# Design review: a minibinder for a cupin-family protein from *Granulicella mallensis*

The target is a quercetin dioxygenase-like cupin family protein from *Granulicella mallensis*.

Target sequence: MSEYKSREGQVVAASREQIYQVLGVLQQFLVKPQEGANKIALIRGELPEGCEIPLHSHRDVEIFFIISGQVSIYVEGLNGSAWKTIAEGEAVSIPGGSKHALRAAGTTPADVISVTGGELFSFFEALAQPIAEGEVMIAPTMETMQGVFAAAAKYGIWLASPEENRAIGLAM

Starting binder, 63 residues: MIAFYNDGNEEHEVANALYYLMQFYLESESKEEAEEMLEKELGGYLSPKIFEEVLKEFREAVQ

Every structure and every verdict on binding below was computed; none was measured at the bench.

## F4Y + Y5I + A61T

The first variant changed two neighbors in the binder's N-terminal loop and one residue in its third helix. In the reference, here the starting design, binder Phe4 shared a backbone-to-backbone hydrogen bond with target Glu52 and packed on Pro54. Tyr5 lay against Pro48, Gly50 and Cys51, and its side chain hydrogen-bonded to the backbone of Gly24. Ala61 sat on Met142.

The variant scored far below the reference, which stayed unchanged. Tyr4 kept the backbone bond but moved its packing to Ala171 and Met172. Ile5 made only light contact with Glu49, Gly50 and Cys51, while Thr61 still rested on Met142. Nearby, binder Asn6 lost its hydrogen bond to Glu52. A likely contributor is the trade of a broad aromatic ring for a smaller side chain at position 5, though the three swaps were not separated.

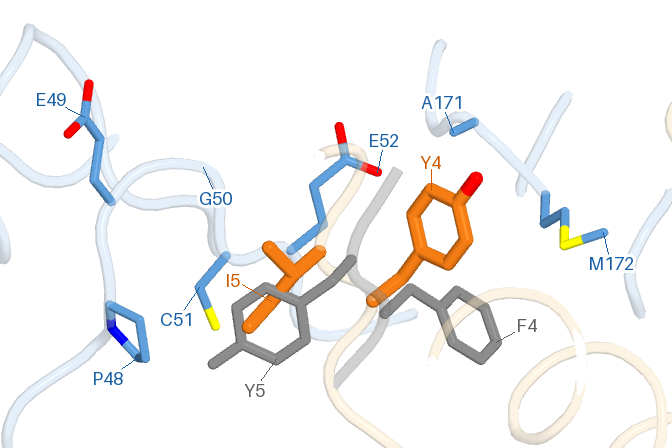
F4Y and Y5I, with the old side chains in gray, the new ones in orange and target residues Pro48, Glu49, Gly50, Cys51, Glu52, Ala171 and Met172 in blue. Each close-up shows one of several predicted models, with close polar atoms joined by dashes; the discussion ignores those that don't recur across predictions.

## Q23T + L26Y + E41N

Two of these swaps fell in the first helix and one in the second. Gln23 packed on target Phe149, and its side chain hydrogen-bonded to the backbone of Leu159 and Ala160. Leu26 also touched Phe149. Glu41 formed a salt bridge with Arg166 and a hydrogen bond to it through its own backbone, but sat near the like-charged Glu163.

The calculation disfavored this variant, and the reference stood. Thr23 still met Phe149 but lost both hydrogen bonds, plausibly because threonine is shorter than glutamine. Tyr26 reached Ala153 as well as Phe149. Asn41, which has no charge, kept only the backbone hydrogen bond to Arg166.

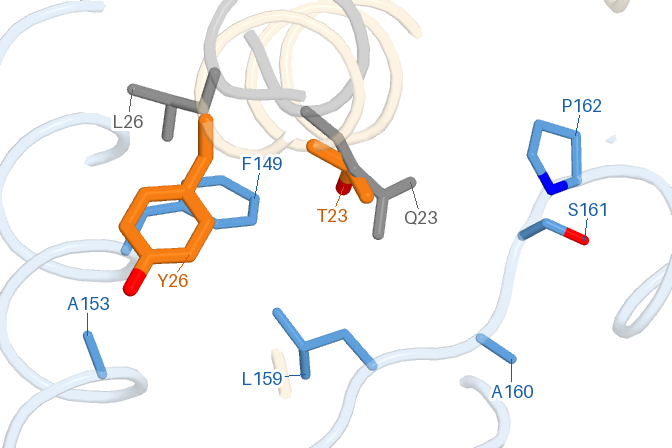
Q23T and L26Y beside target residues Phe149, Ala153, Leu159, Ala160, Ser161 and Pro162.

## A3V + L26T

Ala3, in the N-terminal loop, paired with target Leu23 through a backbone-to-backbone hydrogen bond and packed on Gly24. Leu26, in the first helix, lay against Phe149.

This pair is predicted to boost binding, and both swaps were carried forward into a new reference. Val3 kept the backbone pairing and added contact with Cys51, while Thr26 held on to Phe149. Elsewhere, Asn6 gained Ala171 and Leu42 gained Pro162, but Tyr5 lost its hydrogen bond to Gly24 and its contact with Pro48, and Ala15 lost Pro140. Valine's larger nonpolar surface may have helped at position 3, but the pair was scored only together.

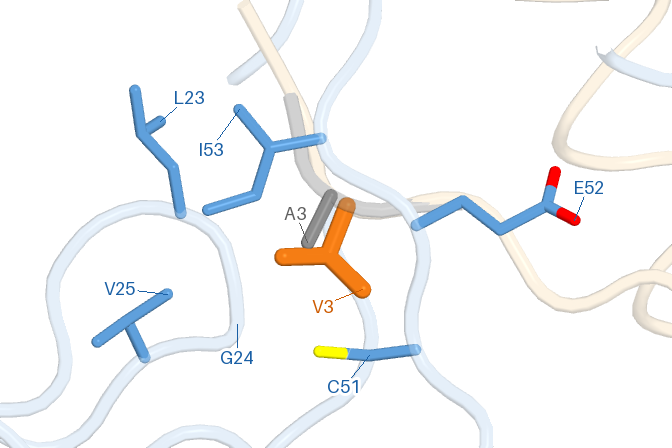
A3V beside target residues Leu23, Gly24, Val25, Cys51, Glu52 and Ile53.

## M22F + A61V

Met22, in the first helix, packed on four target residues: Met142, Met145, Gln146 and Phe149. Ala61, in the third helix, touched Met142.

The variant scored below the reference and was not adopted. Phe22 met the same four residues and Val61 still met Met142. Tyr5 regained Pro48, while Ile2 lost Met145. These contacts do not account for the drop with any confidence.

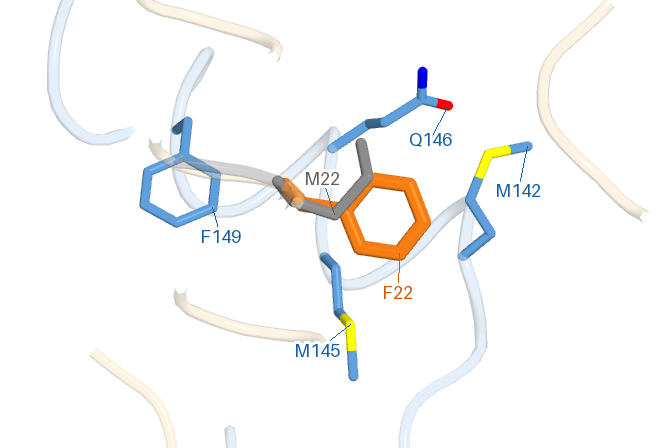
M22F beside target residues Met142, Met145, Gln146 and Phe149.

## A15T + Q23Y + A61L

Ala15, in the first helix, made only slight contact with target Met145. Gln23 still packed on Phe149 and hydrogen-bonded through its side chain to the backbone of Leu159 and Ala160. Ala61 sat on Met142.

The calculation put this variant level with the reference, so nothing was carried forward. Thr15 packed on Pro140, and Leu61 touched Gln146 as well as Met142. Tyr23 gave up the glutamine's hydrogen bonds but spread over Phe149, Ala160, Ser161 and Pro162. That wider aromatic contact may have offset the lost polar ones. Other changes ran both ways: Glu41 formed a salt bridge with Arg166, while Tyr45 lost its hydrogen bond to that same residue.

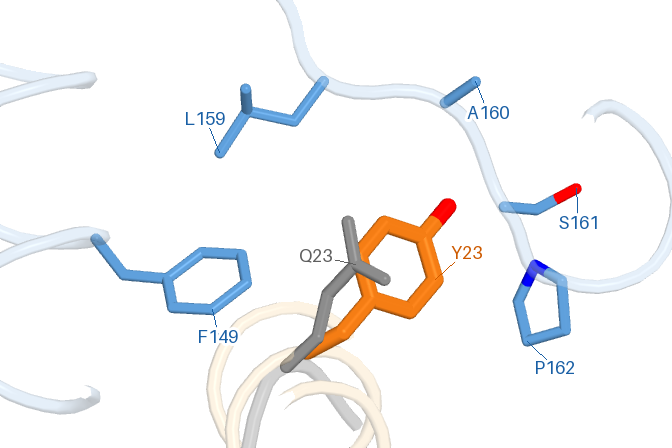
Q23Y beside target residues Phe149, Leu159, Ala160, Ser161 and Pro162.

## Y19M + Y45F

Tyr19, in the first helix, packed on target Met145 and Phe149. Tyr45, in the second, packed on Arg166 and hydrogen-bonded to it.

The variant is predicted to diminish binding severely, and the reference was kept. Met19 held both of the old contacts. Phe45 still lay on Arg166 but, lacking a hydroxyl, could not hydrogen-bond to it. That loss is a doubtful explanation by itself, since the level-scoring variant with Q23Y lacked the same bond. The broader change was at Ile2, which lost Leu23, Pro140 and Met145.

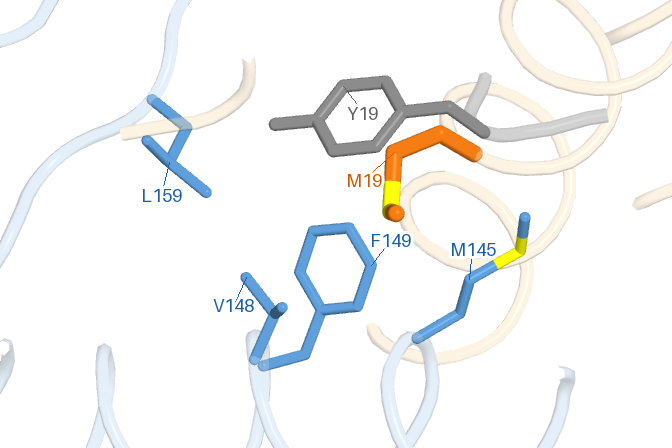
Y19M beside target residues Met145, Val148, Phe149 and Leu159.

## V14I + N16I + A17G

All three swaps were in the first helix. Val14 had no lasting contact with the target, Asn16 packed on Met172, and Ala17 only grazed Met172.

The variant fell far below the reference and was set aside. The model found no binding pose it could trust, so no new contacts can be read. Glycine tends to loosen a helix, which makes A17G a possible cause, but the trio was never split.

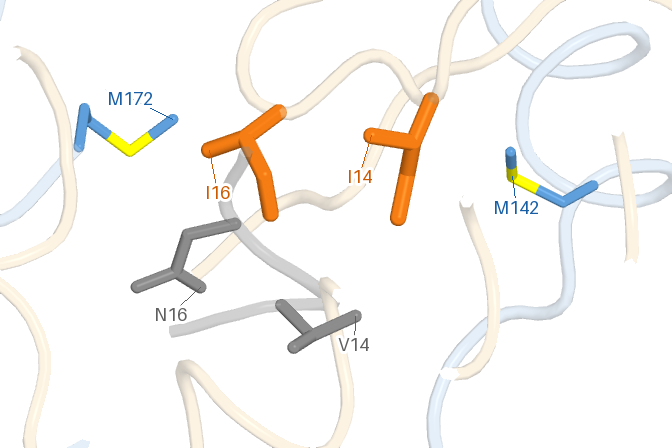
V14I and N16I beside target residues Met142 and Met172.

## F4W + A61L

Phe4 still paired with target Glu52 through the backbone and packed on Pro54. Ala61 still rested on Met142.

Far lower scores followed, and the reference did not change. The predicted placement was too uncertain to interpret. Since A61L had already appeared in a variant that scored level, suspicion leans toward Trp4, whose bulkier side chain may not suit this spot.

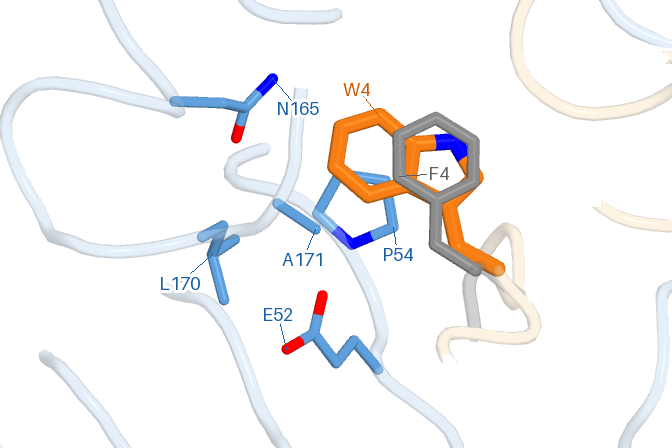
F4W beside target residues Glu52, Pro54, Asn165, Leu170 and Ala171.

## M1P + L18M + L42A

Met1, at the start of the loop, packed on target Pro54, His56, Phe123 and Leu159. Leu18, in the first helix, touched Met142 and Met145. Leu42, in the second, covered Pro162 and Met172.

The calculation strongly disfavored the combination, and none of it was kept. Again there was no reliable pose. Alanine offers much less nonpolar surface than leucine at position 42, which may have contributed, but the other two swaps could matter as much.

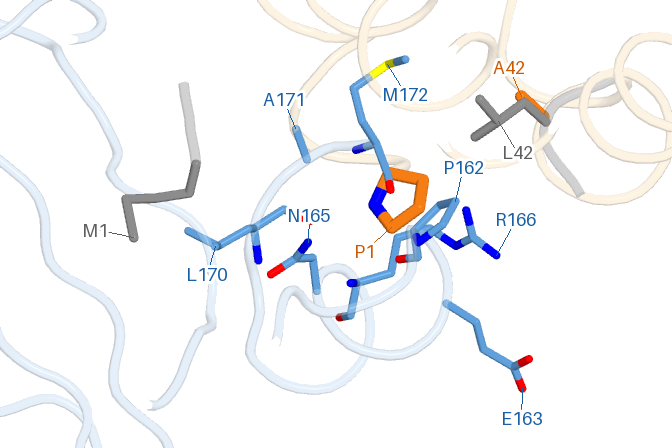
M1P and L42A, with the variant laid onto the earlier design's pose, beside target residues Pro162, Glu163, Asn165, Arg166, Leu170, Ala171 and Met172.

## F4Y + E41K

Phe4 had its backbone bond to target Glu52 and its packing on Pro54. Glu41 hydrogen-bonded to Arg166 through its backbone, with the like-charged Glu163 nearby.

This variant too scored far below the reference, which remained in place. Its pose was not dependable enough to show what either new residue touched. Lysine would put a positive charge near Arg166, a possible penalty, but Tyr4 cannot be cleared.

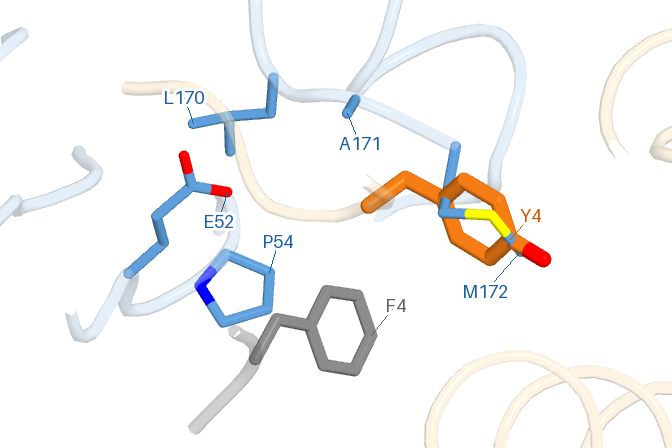
F4Y, with the variant laid onto the earlier design's pose, beside target residues Glu52, Pro54, Leu170, Ala171 and Met172.

## N6R + A15T + N16I

Asn6, in the N-terminal loop, packed on target Ala171. In the first helix, Ala15 only brushed Met145, and Asn16 packed on Met172.

The variant scored above the reference, and all three swaps were carried forward. Arg6 formed a salt bridge with Glu52, hydrogen-bonded through its side chain to the backbone of Gly169, and packed on Glu52, Leu170 and Ala171, despite lying near the like-charged Arg103. Thr15 met Pro140, and Ile16 stayed on Met172. Phe4 gained Ala171, while Ile2 lost Met145 and Val148 and Tyr20 lost Met172. The opposite charges of Arg6 and Glu52 offer a plausible reason for the gain, though the swaps were not tested singly.

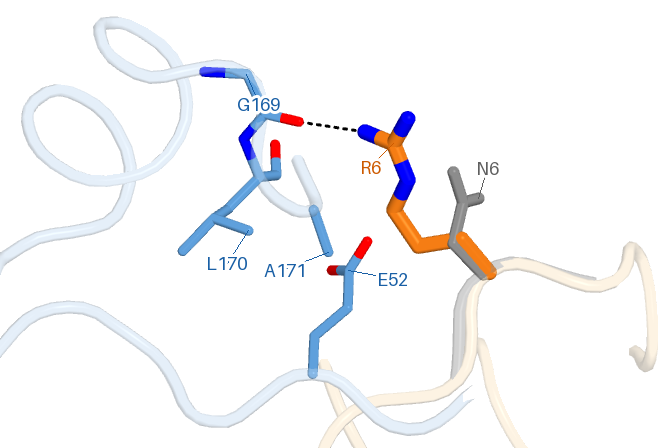
N6R beside target residues Glu52, Gly169, Leu170 and Ala171.

## Y20L + M22W + Q23V

These three neighbors lie in the first helix. Tyr20 packed on target Pro162, and its side chain hydrogen-bonded to Asn165 and to the backbone of Ala171. Met22 covered Met142, Met145, Gln146 and Phe149. Gln23 packed on Phe149 and hydrogen-bonded to the backbone of Leu159 and Ala160.

The variant is predicted to diminish binding, so the reference held. Leu20 packed on Pro162 and Met172, Trp22 matched the methionine's contacts, and Val23 kept only Phe149. The likeliest cost is polar: neither leucine nor valine can hydrogen-bond through its side chain.

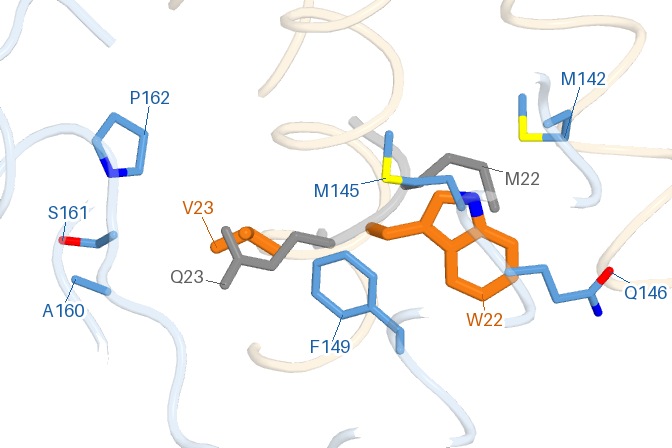
M22W and Q23V beside target residues Met142, Met145, Gln146, Phe149, Ala160, Ser161 and Pro162.

## Q23Y + E41N

Gln23 had the same packing and hydrogen bonds as before. Glu41 kept its backbone hydrogen bond to target Arg166 and its uneasy position near Glu163.

Scores were essentially unchanged, and neither swap was adopted. Tyr23 again traded hydrogen bonds for packing on Phe149, Ala160, Ser161 and Pro162. Asn41 kept the backbone bond and touched Pro162. Losing the negative charge near Glu163 may have eased some repulsion, but any such benefit did not lift the total.

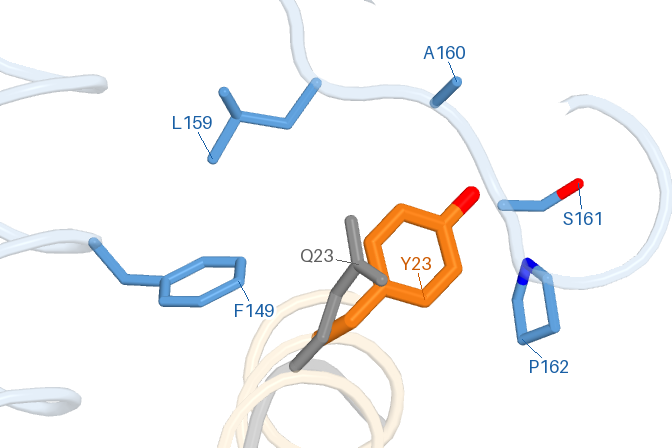
Q23Y beside target residues Phe149, Leu159, Ala160, Ser161 and Pro162.

## R6K + Y19F + E41D

Arg6 had its salt bridge with target Glu52, its side-chain hydrogen bond to the Gly169 backbone, and its packing on Leu170 and Ala171. Tyr19 packed on Met145 and Phe149. Glu41 hydrogen-bonded to Arg166 through its backbone.

The variant scored far below the reference and was dropped. No trustworthy pose emerged. Lysine and aspartate preserve the charges they replace, so a simple loss of charge does not explain the result.

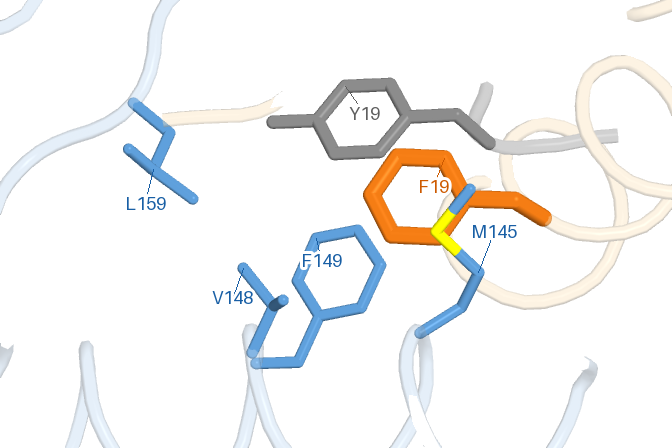
Y19F beside target residues Met145, Val148, Phe149 and Leu159.

## M22I + Q23S

Met22 spanned target Met142, Met145, Gln146 and Phe149. Gln23 packed on Phe149 and bonded to the backbone of Leu159 and Ala160.

The calculation disfavored this pair by a wide margin, leaving the reference as it was. With the pose unresolved, the new contacts are unknown. Both replacements are shorter, so lost reach is a reasonable suspicion.

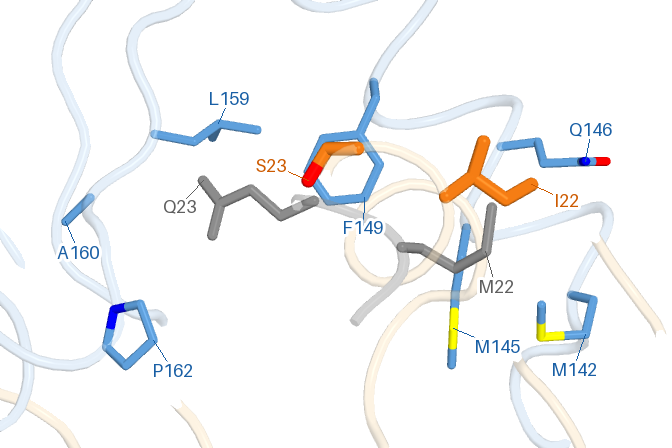
M22I and Q23S, with the variant laid onto the earlier design's pose, beside target residues Met142, Met145, Gln146, Phe149, Leu159, Ala160 and Pro162.

## V3H + A61Y

Val3 paired with target Leu23 through the backbone and packed on Gly24 and Cys51. Ala61 touched Met142.

The variant scored far lower, and the reference was retained. His3 had no lasting contact with the target, so even the backbone pairing was gone. Tyr61 gained ground, packing on Met142, Glu143 and Gln146 and hydrogen-bonding to Gln146. Histidine's greater polarity may suit the spot by Gly24 and Cys51 poorly, though A61Y could also have disturbed the fit.

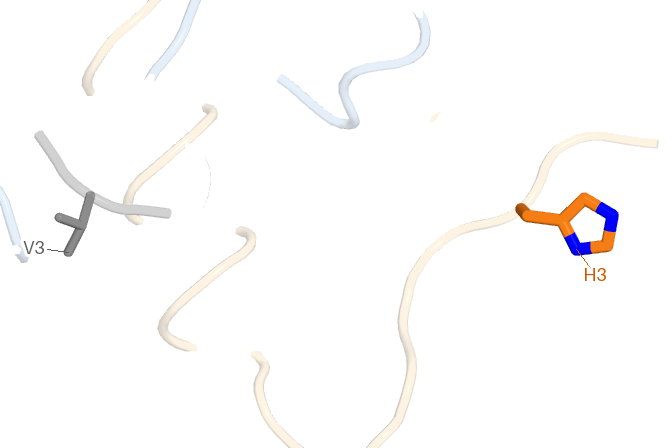
V3H, with the old binder laid onto the new pose; no target residue is close enough to be drawn.

## I2F + R6N

Ile2, in the N-terminal loop, packed on target Leu23 and Pro140. Arg6 had its salt bridge with Glu52, its hydrogen bond to the Gly169 backbone, and its packing on Leu170 and Ala171.

The variant came out level with the reference, and neither swap was taken up. Phe2 reached Leu23, Pro140, Thr144, Met145 and Val148, while Asn6 touched only Ala171. The larger aromatic surface at position 2 may have made up for what arginine had supplied.

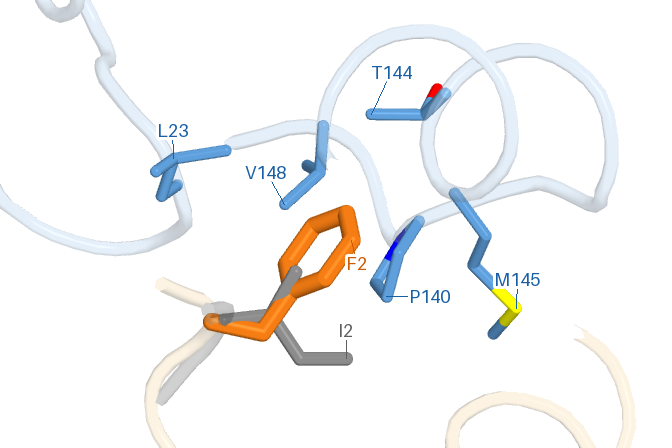
I2F beside target residues Leu23, Pro140, Thr144, Met145 and Val148.

## The final design

The best design overall is the reference set by N6R + A15T + N16I, which also carries A3V and L26T. It scored far above the starting binder, with a confidently predicted interface.

Final binder: MIVFYRDGNEEHEVTIALYYLMQFYTESESKEEAEEMLEKELGGYLSPKIFEEVLKEFREAVQ

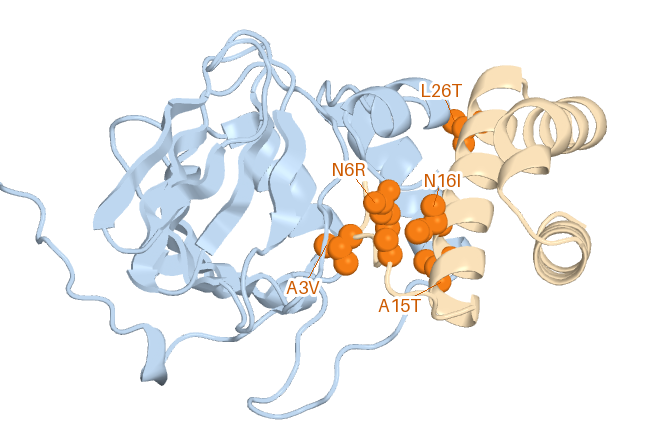
The whole final complex, with the target in pale blue, the binder in pale orange and the side chains that differ from the start as orange spheres.

## What this target wants from a binder

The predictions favor an N-terminal loop that pairs with the target through its backbone at positions 3 and 4. Position 3 favors a compact nonpolar side chain: valine arrived with a gain, histidine with a large loss. Phenylalanine is the safest choice at 4, since tyrosine twice and tryptophan once appeared in variants that fell far behind. Position 2 accepts isoleucine and perhaps phenylalanine. At 6, arginine suits nearby Glu52, but asparagine alongside Phe2 scored level, so arginine is helpful rather than proven essential.

On the first helix, position 22 favors methionine over Met142, Met145, Gln146 and Phe149; phenylalanine, tryptophan and isoleucine all came with losses. Position 23 favors a side chain that either hydrogen-bonds to the backbone of Leu159 and Ala160, as glutamine does, or packs broadly, as tyrosine does. Threonine, valine and serine appeared only in weaker variants. Tyrosine is the choice to keep at 19 and 20. Threonine at 15 and isoleucine at 16 are compatible with the best score, and threonine at 26 is too.

On the second helix, leucine at 42 and tyrosine at 45 are best left in place. Position 41 is less settled: asparagine scored level in one combination and lower in another, while lysine and aspartate came with large losses. Position 61 has shown no clear benefit from a larger side chain.

The main things to avoid are short side chains at 22 and 23, polar replacement at 3, and changes to the aromatic residue at 4. Most swaps were scored in combination, so these are leanings to test one at a time.